Substitutions in a minibinder against an Apea-like HEPN domain protein

The target is an Apea-like HEPN domain-containing protein from an unclassified Limnohabitans, possibly just one domain of it.

Target sequence: MTVKTQRARRVLNDARFALEKFKENPIDVDFRHLVVLCCVLIRTVGDALKKENEEDKINLKKQNDYYKKVISSDNLYTNFIKSSRDSIIHEYIARIEWESNTDLEKNHSMEYLMKEGIFKGNDFRELVGQSIEFWEKHLTLIENI

Starting binder: SEIERRLAQLKEAVKNGDGDKAFDLFLEILESNFPEFFKYLPSFGPDFLDALLEFIIKYAIDNDDDDDDFDFDFDDFFKKK

Folding the sequences together gives this model.
Amino acid sequence: MTVKTQRARRVLNDARFALEKFKENPIDVDFRHLVVLCCVLIRTVGDALKKENEEDKINLKKQNDYYKKVISSDNLYTNFIKSSRDSIIHEYIARIEWESNTDLEKNHSMEYLMKEGIFKGNDFRELVGQSIEFWEKHLTLIENI
Amino acid sequence: SEIERRLAQLKEAVKNGDGDKAFDLFLEILESNFPEFFKYLPSFGPDFLDALLEFIIKYAIDNDDDDDDFDFDFDDFFKKK
Repeated sequence: MTVKTQRARRVLNDARFALEKFKENPIDVDFRHLVVLCCVLIRTVGDALKKENEEDKINLKKQNDYYKKVISSDNLYTNFIKSSRDSIIHEYIARIEWESNTDLEKNHSMEYLMKEGIFKGNDFRELVGQSIEFWEKHLTLIENI
Repeated sequence: SEIERRLAQLKEAVKNGDGDKAFDLFLEILESNFPEFFKYLPSFGPDFLDALLEFIIKYAIDNDDDDDDFDFDFDDFFKKK
């Protein structure tokens, strides 16, 4: 019996889709929607994992033990994946700033920098990317226990 | 369309306060209709996005009743509003 990760991986793929849309340098409403959606999706990976295994007592215990001992103590999980949904629901846009580089038309780029907290100065899209890699790593590890 | 039907069901579950049903419907959209859901995203009012986020948060609280590994401090969240 192995922990099932199929639903969690589907949510993770949706997070990849949302991040790819973020590469289109959204502004205004599209920016707000993508921030909220990315925060929801990277947190929901763990919820989907728990939901998929809730009817199998052995897998539920394995998932819960791994989550408590490994995932919940991780810095990226605690201070971005978990807290981004919890603390940013009403303040995320105020904590993230962006700018358009219009001087290089062929190289249009935007930075979405965190204004506050432990990840201040980090780009939000890069943090979402790291969160996706975090989940890929841990979903692979947990399904092999 | 299928996405419109799923969205109507999701909105009803949110309105009724049925967090388990809302989460299951949300997962079904993520599993089969996410690109289509994304196309409808700009047409959502802020009230729907706020309600969806609230129910995802409530689902996390309702399904982890022991400690704060997955929990959000719901009381602190609403105090700030």

All structures and binding outcomes here are predicted from modeled target–binder complexes, not measured.

The first design combines L30R and D69H, and its predicted affinity is far lower than the starting binder's. L30, on the binder's second helix, lies against the target's V11, D14 and L41, while D69 is in a loop with no stable contact. The variant has no reliable binding pose. A long, charged arginine may fit poorly on that partly hydrophobic patch, though the two substitutions cannot be separated.

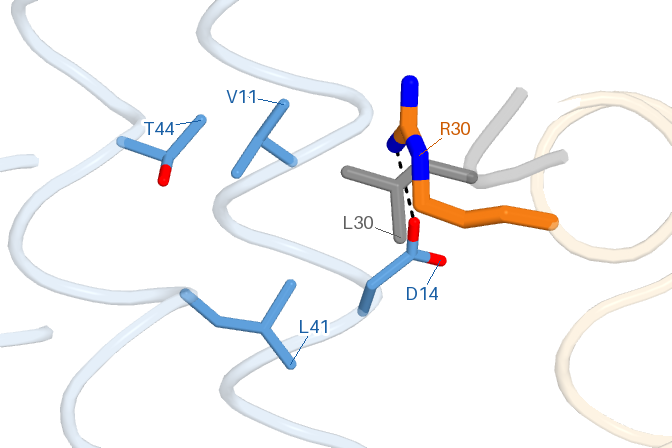
L30R near the target's V11, D14, L41 and T44, with the old side chain gray, the new one orange and target residues blue. Throughout, dashed lines are the polar contacts of just the one model drawn; some don't hold up in repeat predictions, and the text doesn't count them.

With F38Q and L41Q, predicted affinity is also far lower. Both sit on the binder's third helix, where F38 nestles among the target's F17, K21, L34 and L37, and L41 leans on its H33. No convincing complex forms, plausibly because polar glutamines cannot replace that hydrophobic packing.

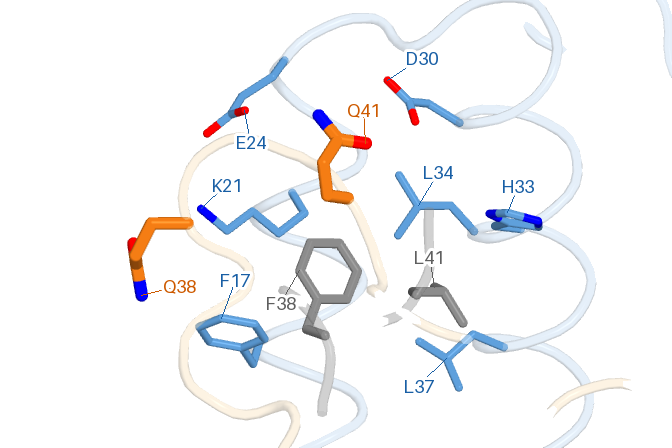
F38Q and L41Q, overlaid on the earlier pose, near the target's F17, K21, H33, L34 and L37.

E31Q with D67E leaves predicted affinity about the same. The binder's E31 forms a salt bridge with the target's R7. Glutamine gives that up but still packs against R7 and R10 and makes backbone hydrogen bonds, so the charge seems dispensable. Loop position 67 merely loses a faint contact with the target's K68. The starting binder remains the running best.

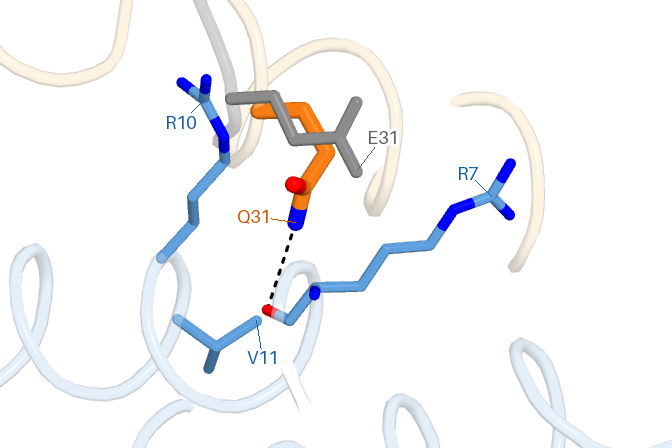
E31Q beside the target's R7, R10 and V11.

I61D, on the fourth helix, gives higher predicted affinity. The isoleucine has no lasting contact, whereas aspartate makes a salt bridge with the target's R43, a likely source of the gain. The pose also shifts, bringing the binder's F34 and F38 onto the target's A18, and its P42 onto V29. This becomes the running best, and D61 carries forward.

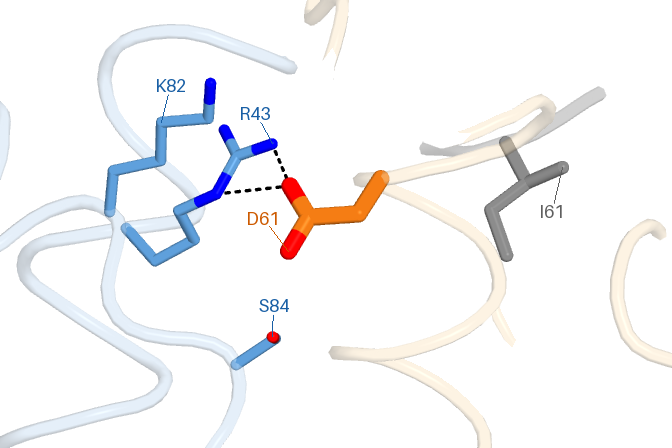
I61D with the target's R43, K82 and S84.

Predicted affinity holds about level with P35Q and I57L. Glutamine at 35 rests on the target's F17 as proline does. Leucine at 57 keeps the contact with the target's V40 but lets go of S84 as the pose moves. These packing roles appear largely preserved, and neither substitution is kept.

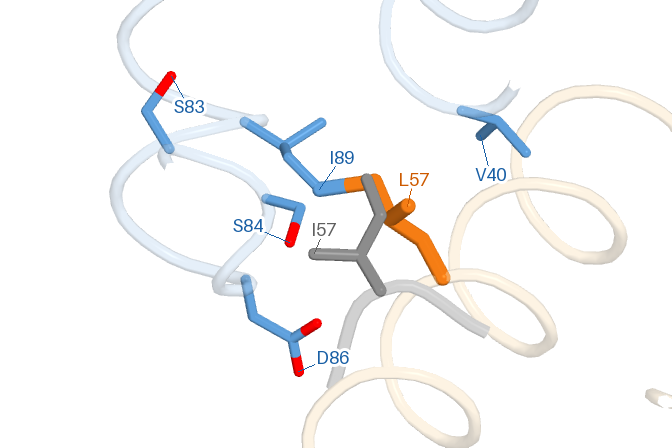
I57L near the target's V40, S84 and I89.

K58E lowers predicted affinity. The binder's lysine has no steady partner, and the glutamate gains a salt bridge with the target's R85 and packs on I89. However, it also comes close to the target's negatively charged D86, and in the shifted pose the binder's F23 leaves T44 while F34 and F38 leave A18. The repulsion and lost packing may outweigh the new bridge.

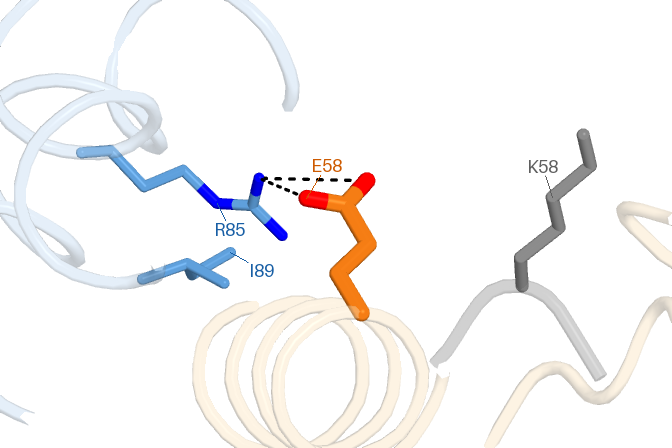
K58E near the target's R85 and I89, with the old binder overlaid on the new pose.

For F38Y, predicted affinity is far lower than that of the running best. The phenylalanine is surrounded by the target's F17, A18, K21, L34 and L37, and with tyrosine no dependable pose emerges. The only addition is a hydroxyl, which suggests that this mostly nonpolar site accommodates a polar tip poorly.

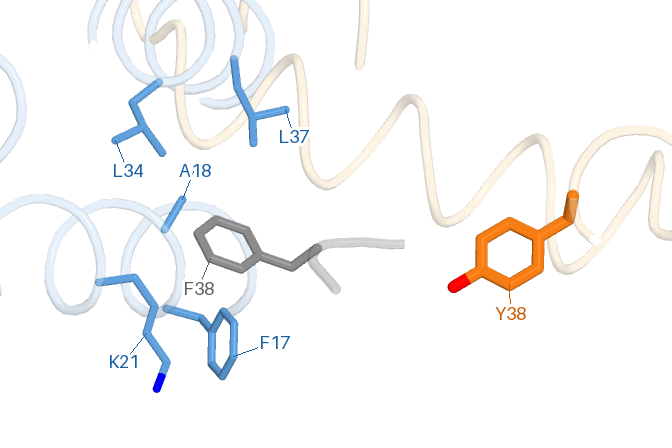
F38Y, overlaid on the earlier pose, among the target's F17, A18, K21, L34 and L37.

P35Q alone makes no real difference to predicted affinity. Either side chain packs against the target's F17, so this contact does not seem to require proline.

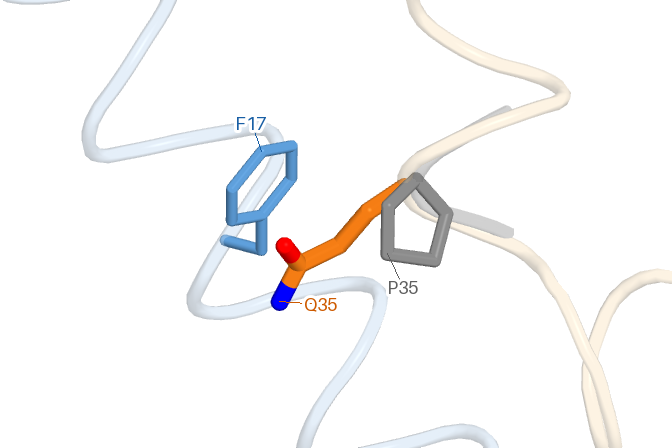
P35Q next to the target's F17.

Pairing F23Y with P46G sends predicted affinity far lower. The binder's F23, on the second helix, rests against the target's T44 and D47, while P46, on the fourth, only grazes H33. The variant cannot be placed with confidence. The added hydroxyl could disturb packing, or flexible glycine could loosen the helix, but neither is tested alone.

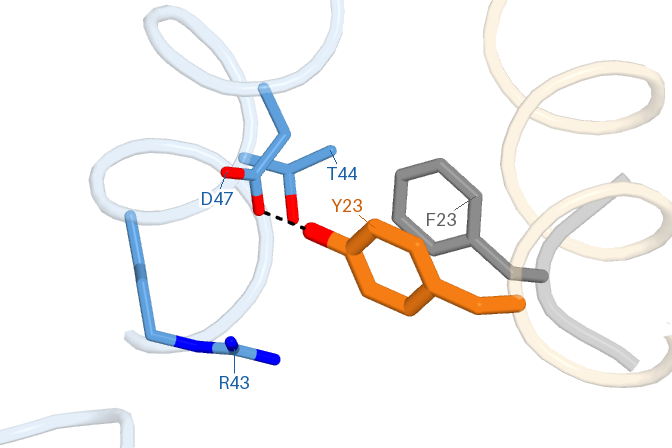
F23Y near the target's R43, T44 and D47.

The combination of E31V, D50L and K58E has higher predicted affinity. Valine at 31 gives up the salt bridge to the target's R7 but packs against R7 and R10, whose long side chains offer nonpolar surface. As the pose shifts, the binder's E28 takes over the bridge to R7, and its L53 reaches the target's I89. Neither L50 nor E58 makes a steady contact here. No single substitution can take the credit, and K58E on its own lowered predicted affinity. All three enter the new running best.

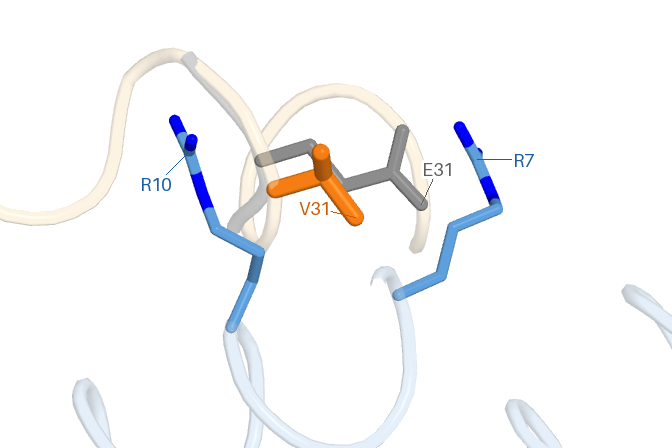
E31V beside the target's R7 and R10.

E54H leaves predicted affinity essentially unchanged. Neither glutamate nor histidine at this fourth-helix position holds on to the target. The pose adjusts, adding a salt bridge from the binder's D61 to the target's R85 and losing a backbone hydrogen bond from N63 to the target's K50. The substitution is not retained.

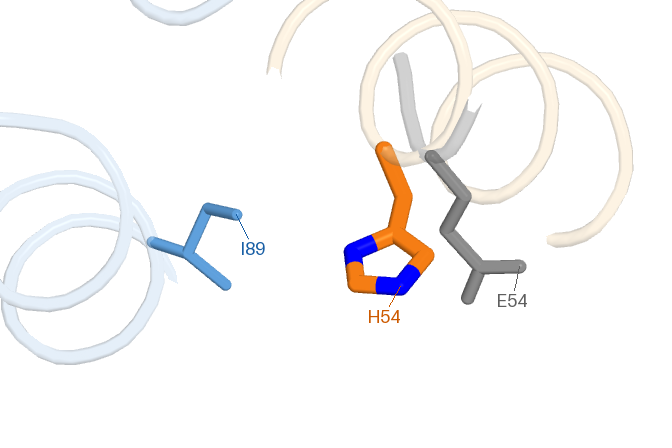
E54H near the target's I89.

Predicted affinity drops far lower with L30V and L41R. In the running best, the binder's L30 touches the target's V11 and L41, and the binder's own L41 lies on H33 and L37. The variant yields no trustworthy pose. Putting arginine's charge into that packing is a plausible cause, although valine's branched shape could also contribute.

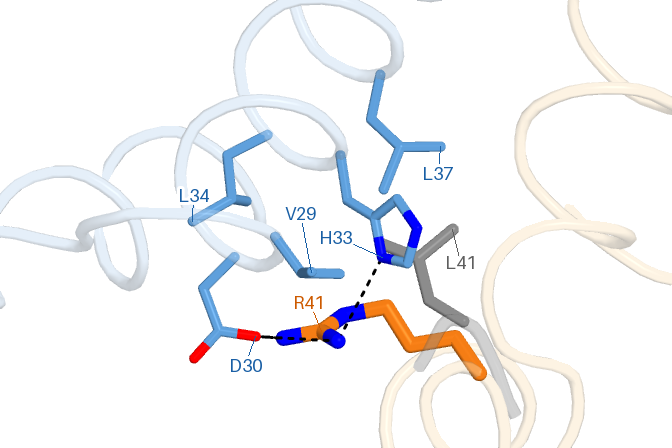
The binder's L41R near the target's V29, H33, L34 and L37.

A design with F23Y, P42G and I56L has lower predicted affinity. This time Y23 finds a place, hydrogen bonding to the target's D47 and packing against D47 and K51. Glycine at 42 loses proline's contact with the target's V29, and leucine at 56 loses light contacts with V40, T44 and R85. The new hydrogen bond may not repay those losses, but the individual effects are unresolved.

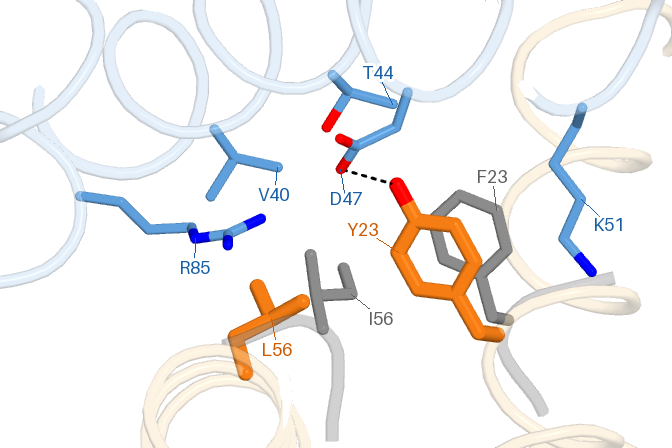
F23Y and I56L with the target's V40, T44, D47, K51 and R85.

L30A and P46W together raise predicted affinity. Alanine at 30 only brushes the target's R10, V11 and D14, while tryptophan at 46 trades proline's contact with H33 for packing on R32 and V36. The binder's F26 also gains the target's L41 and T44. The broad indole may cover useful surface, and the small alanine may let the second helix settle closer, though either could dominate. Both carry forward in the new running best.

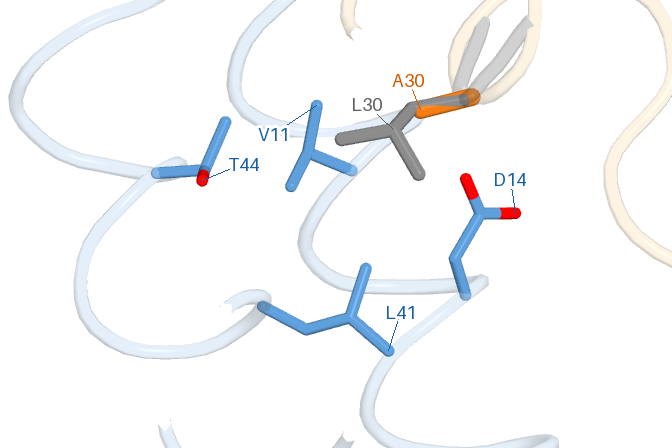
L30A near the target's V11, D14, L41 and T44.

With L49A and E54H, predicted affinity is far lower. Shortening the binder's L49 leaves only glancing contact with the target's H33 and V36. In the current running best, E54 forms a salt bridge with the target's R85, which histidine loses, so the earlier tolerance of E54H may no longer apply. Packing elsewhere suffers too, including the binder's L53 on the target's I88.

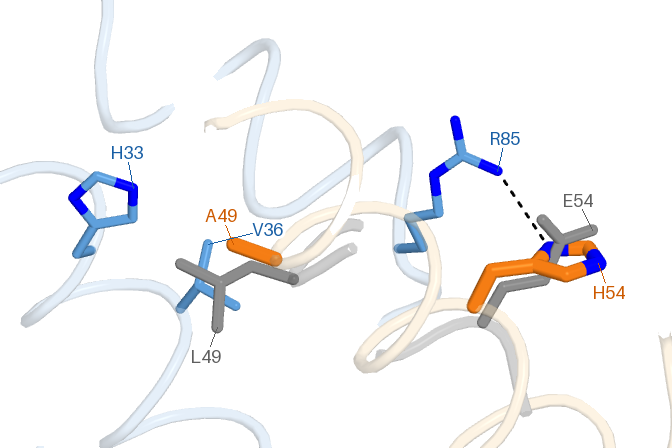
E54H and L49A with the target's H33, V36 and R85.

F38Y, G45P and E54F likewise give far lower predicted affinity. Tyrosine at 38 keeps most of its neighbors but loses the target's A18. Proline at loop position 45 drops a faint contact with H33, and phenylalanine at 54 exchanges the R85 salt bridge for packing on I89. The pose shifts, and the binder's L41 comes away from the target's V29 and L34. New hydrogen bonds from the binder's D62 and N63 apparently do not compensate.

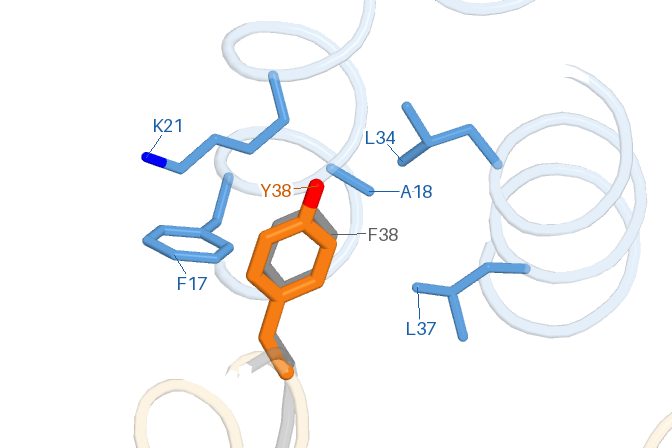
F38Y among the target's F17, A18, K21, L34 and L37.

When F34V is combined with L49F, predicted affinity is far lower. The binder's F34 spans the target's D14, F17, A18, L37 and L41, and L49 sits on H33. No credible pose remains. Valine is probably too small to fill the first site, and phenylalanine may crowd the second.

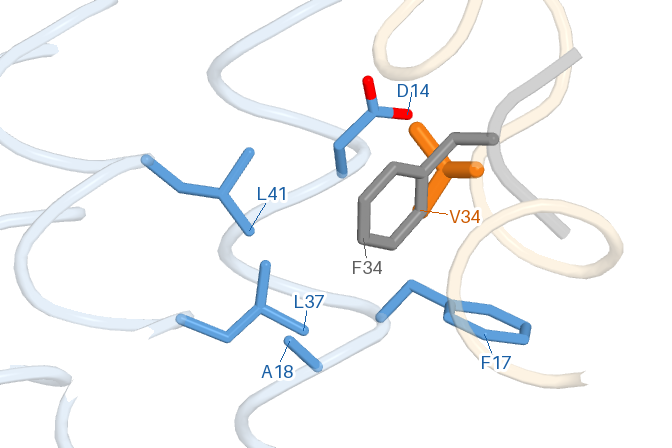
F34V, overlaid on the earlier pose, near the target's D14, F17, A18, L37 and L41.

F38Y alone, now on the current running best, lowers predicted affinity. Unlike in its earlier solo test, a pose survives, with tyrosine against the target's F17, K21, L34 and L37. But positions 34 and 38 both lose the target's A18, and the binder's L41 loses V29. The hydroxyl seems to keep the third helix from seating as snugly.

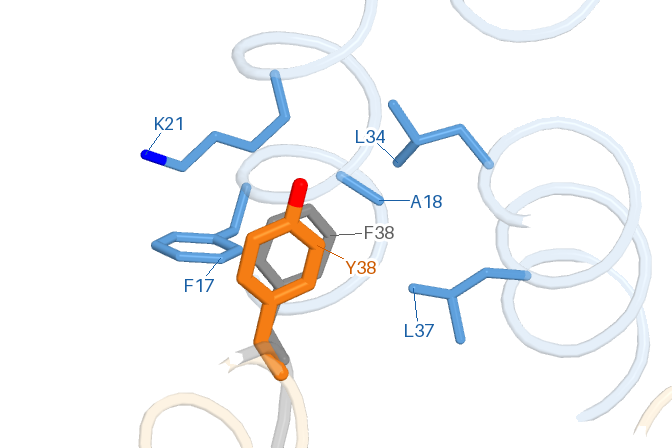
F38Y with the target's F17, A18, K21, L34 and L37.

The best design overall carries L30A, E31V, P46W, D50L, K58E and I61D. Its predicted affinity is far higher than the starting binder's, and its interface is modeled with confidence.

Final binder: SEIERRLAQLKEAVKNGDGDKAFDLFLEIAVSNFPEFFKYLPSFGWDFLLALLEFIIEYADDNDDDDDDFDFDFDDFFKKK

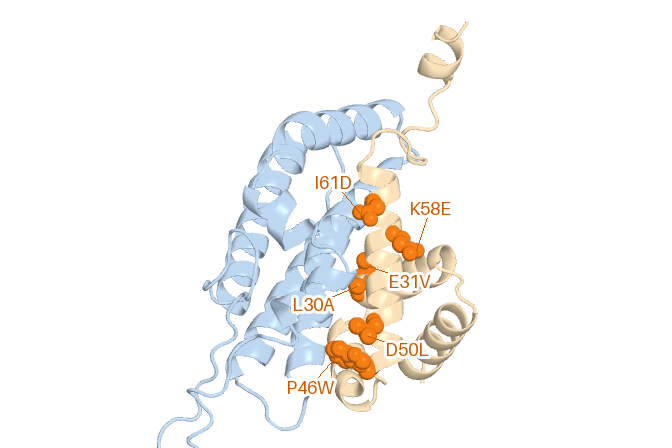
The whole final complex, with the target pale blue, the binder pale orange and side chains that differ from the start as orange spheres.

The predictions favor a hydrophobic center, with the binder's F34, F38 and L41 covering the target surface around F17, A18, L34 and L37. The clearest preference is for phenylalanine over tyrosine at 38. Beside this center, the binder's W46, L49 and L53 pack along the target's R32, H33, V36 and V40. On the second helix, the favored arrangement has phenylalanines at 23 and 26, with compact nonpolar residues at 30 and 31.

Around that packing, the predictions favor acidic binder residues facing the target's basic ones. D61 opposite R43 has the most direct support, joined by E28 with R7, E54 with R85 and D24 with K51. Binder position 35 accepts either proline or glutamine.

They disfavor acidic side chains that come close to the target's D86, even with a salt bridge in return. Polar or charged residues at binder position 41, arginine at 30 and smaller side chains at 34 or 49 also look best avoided, although that evidence comes from designs with more than one substitution.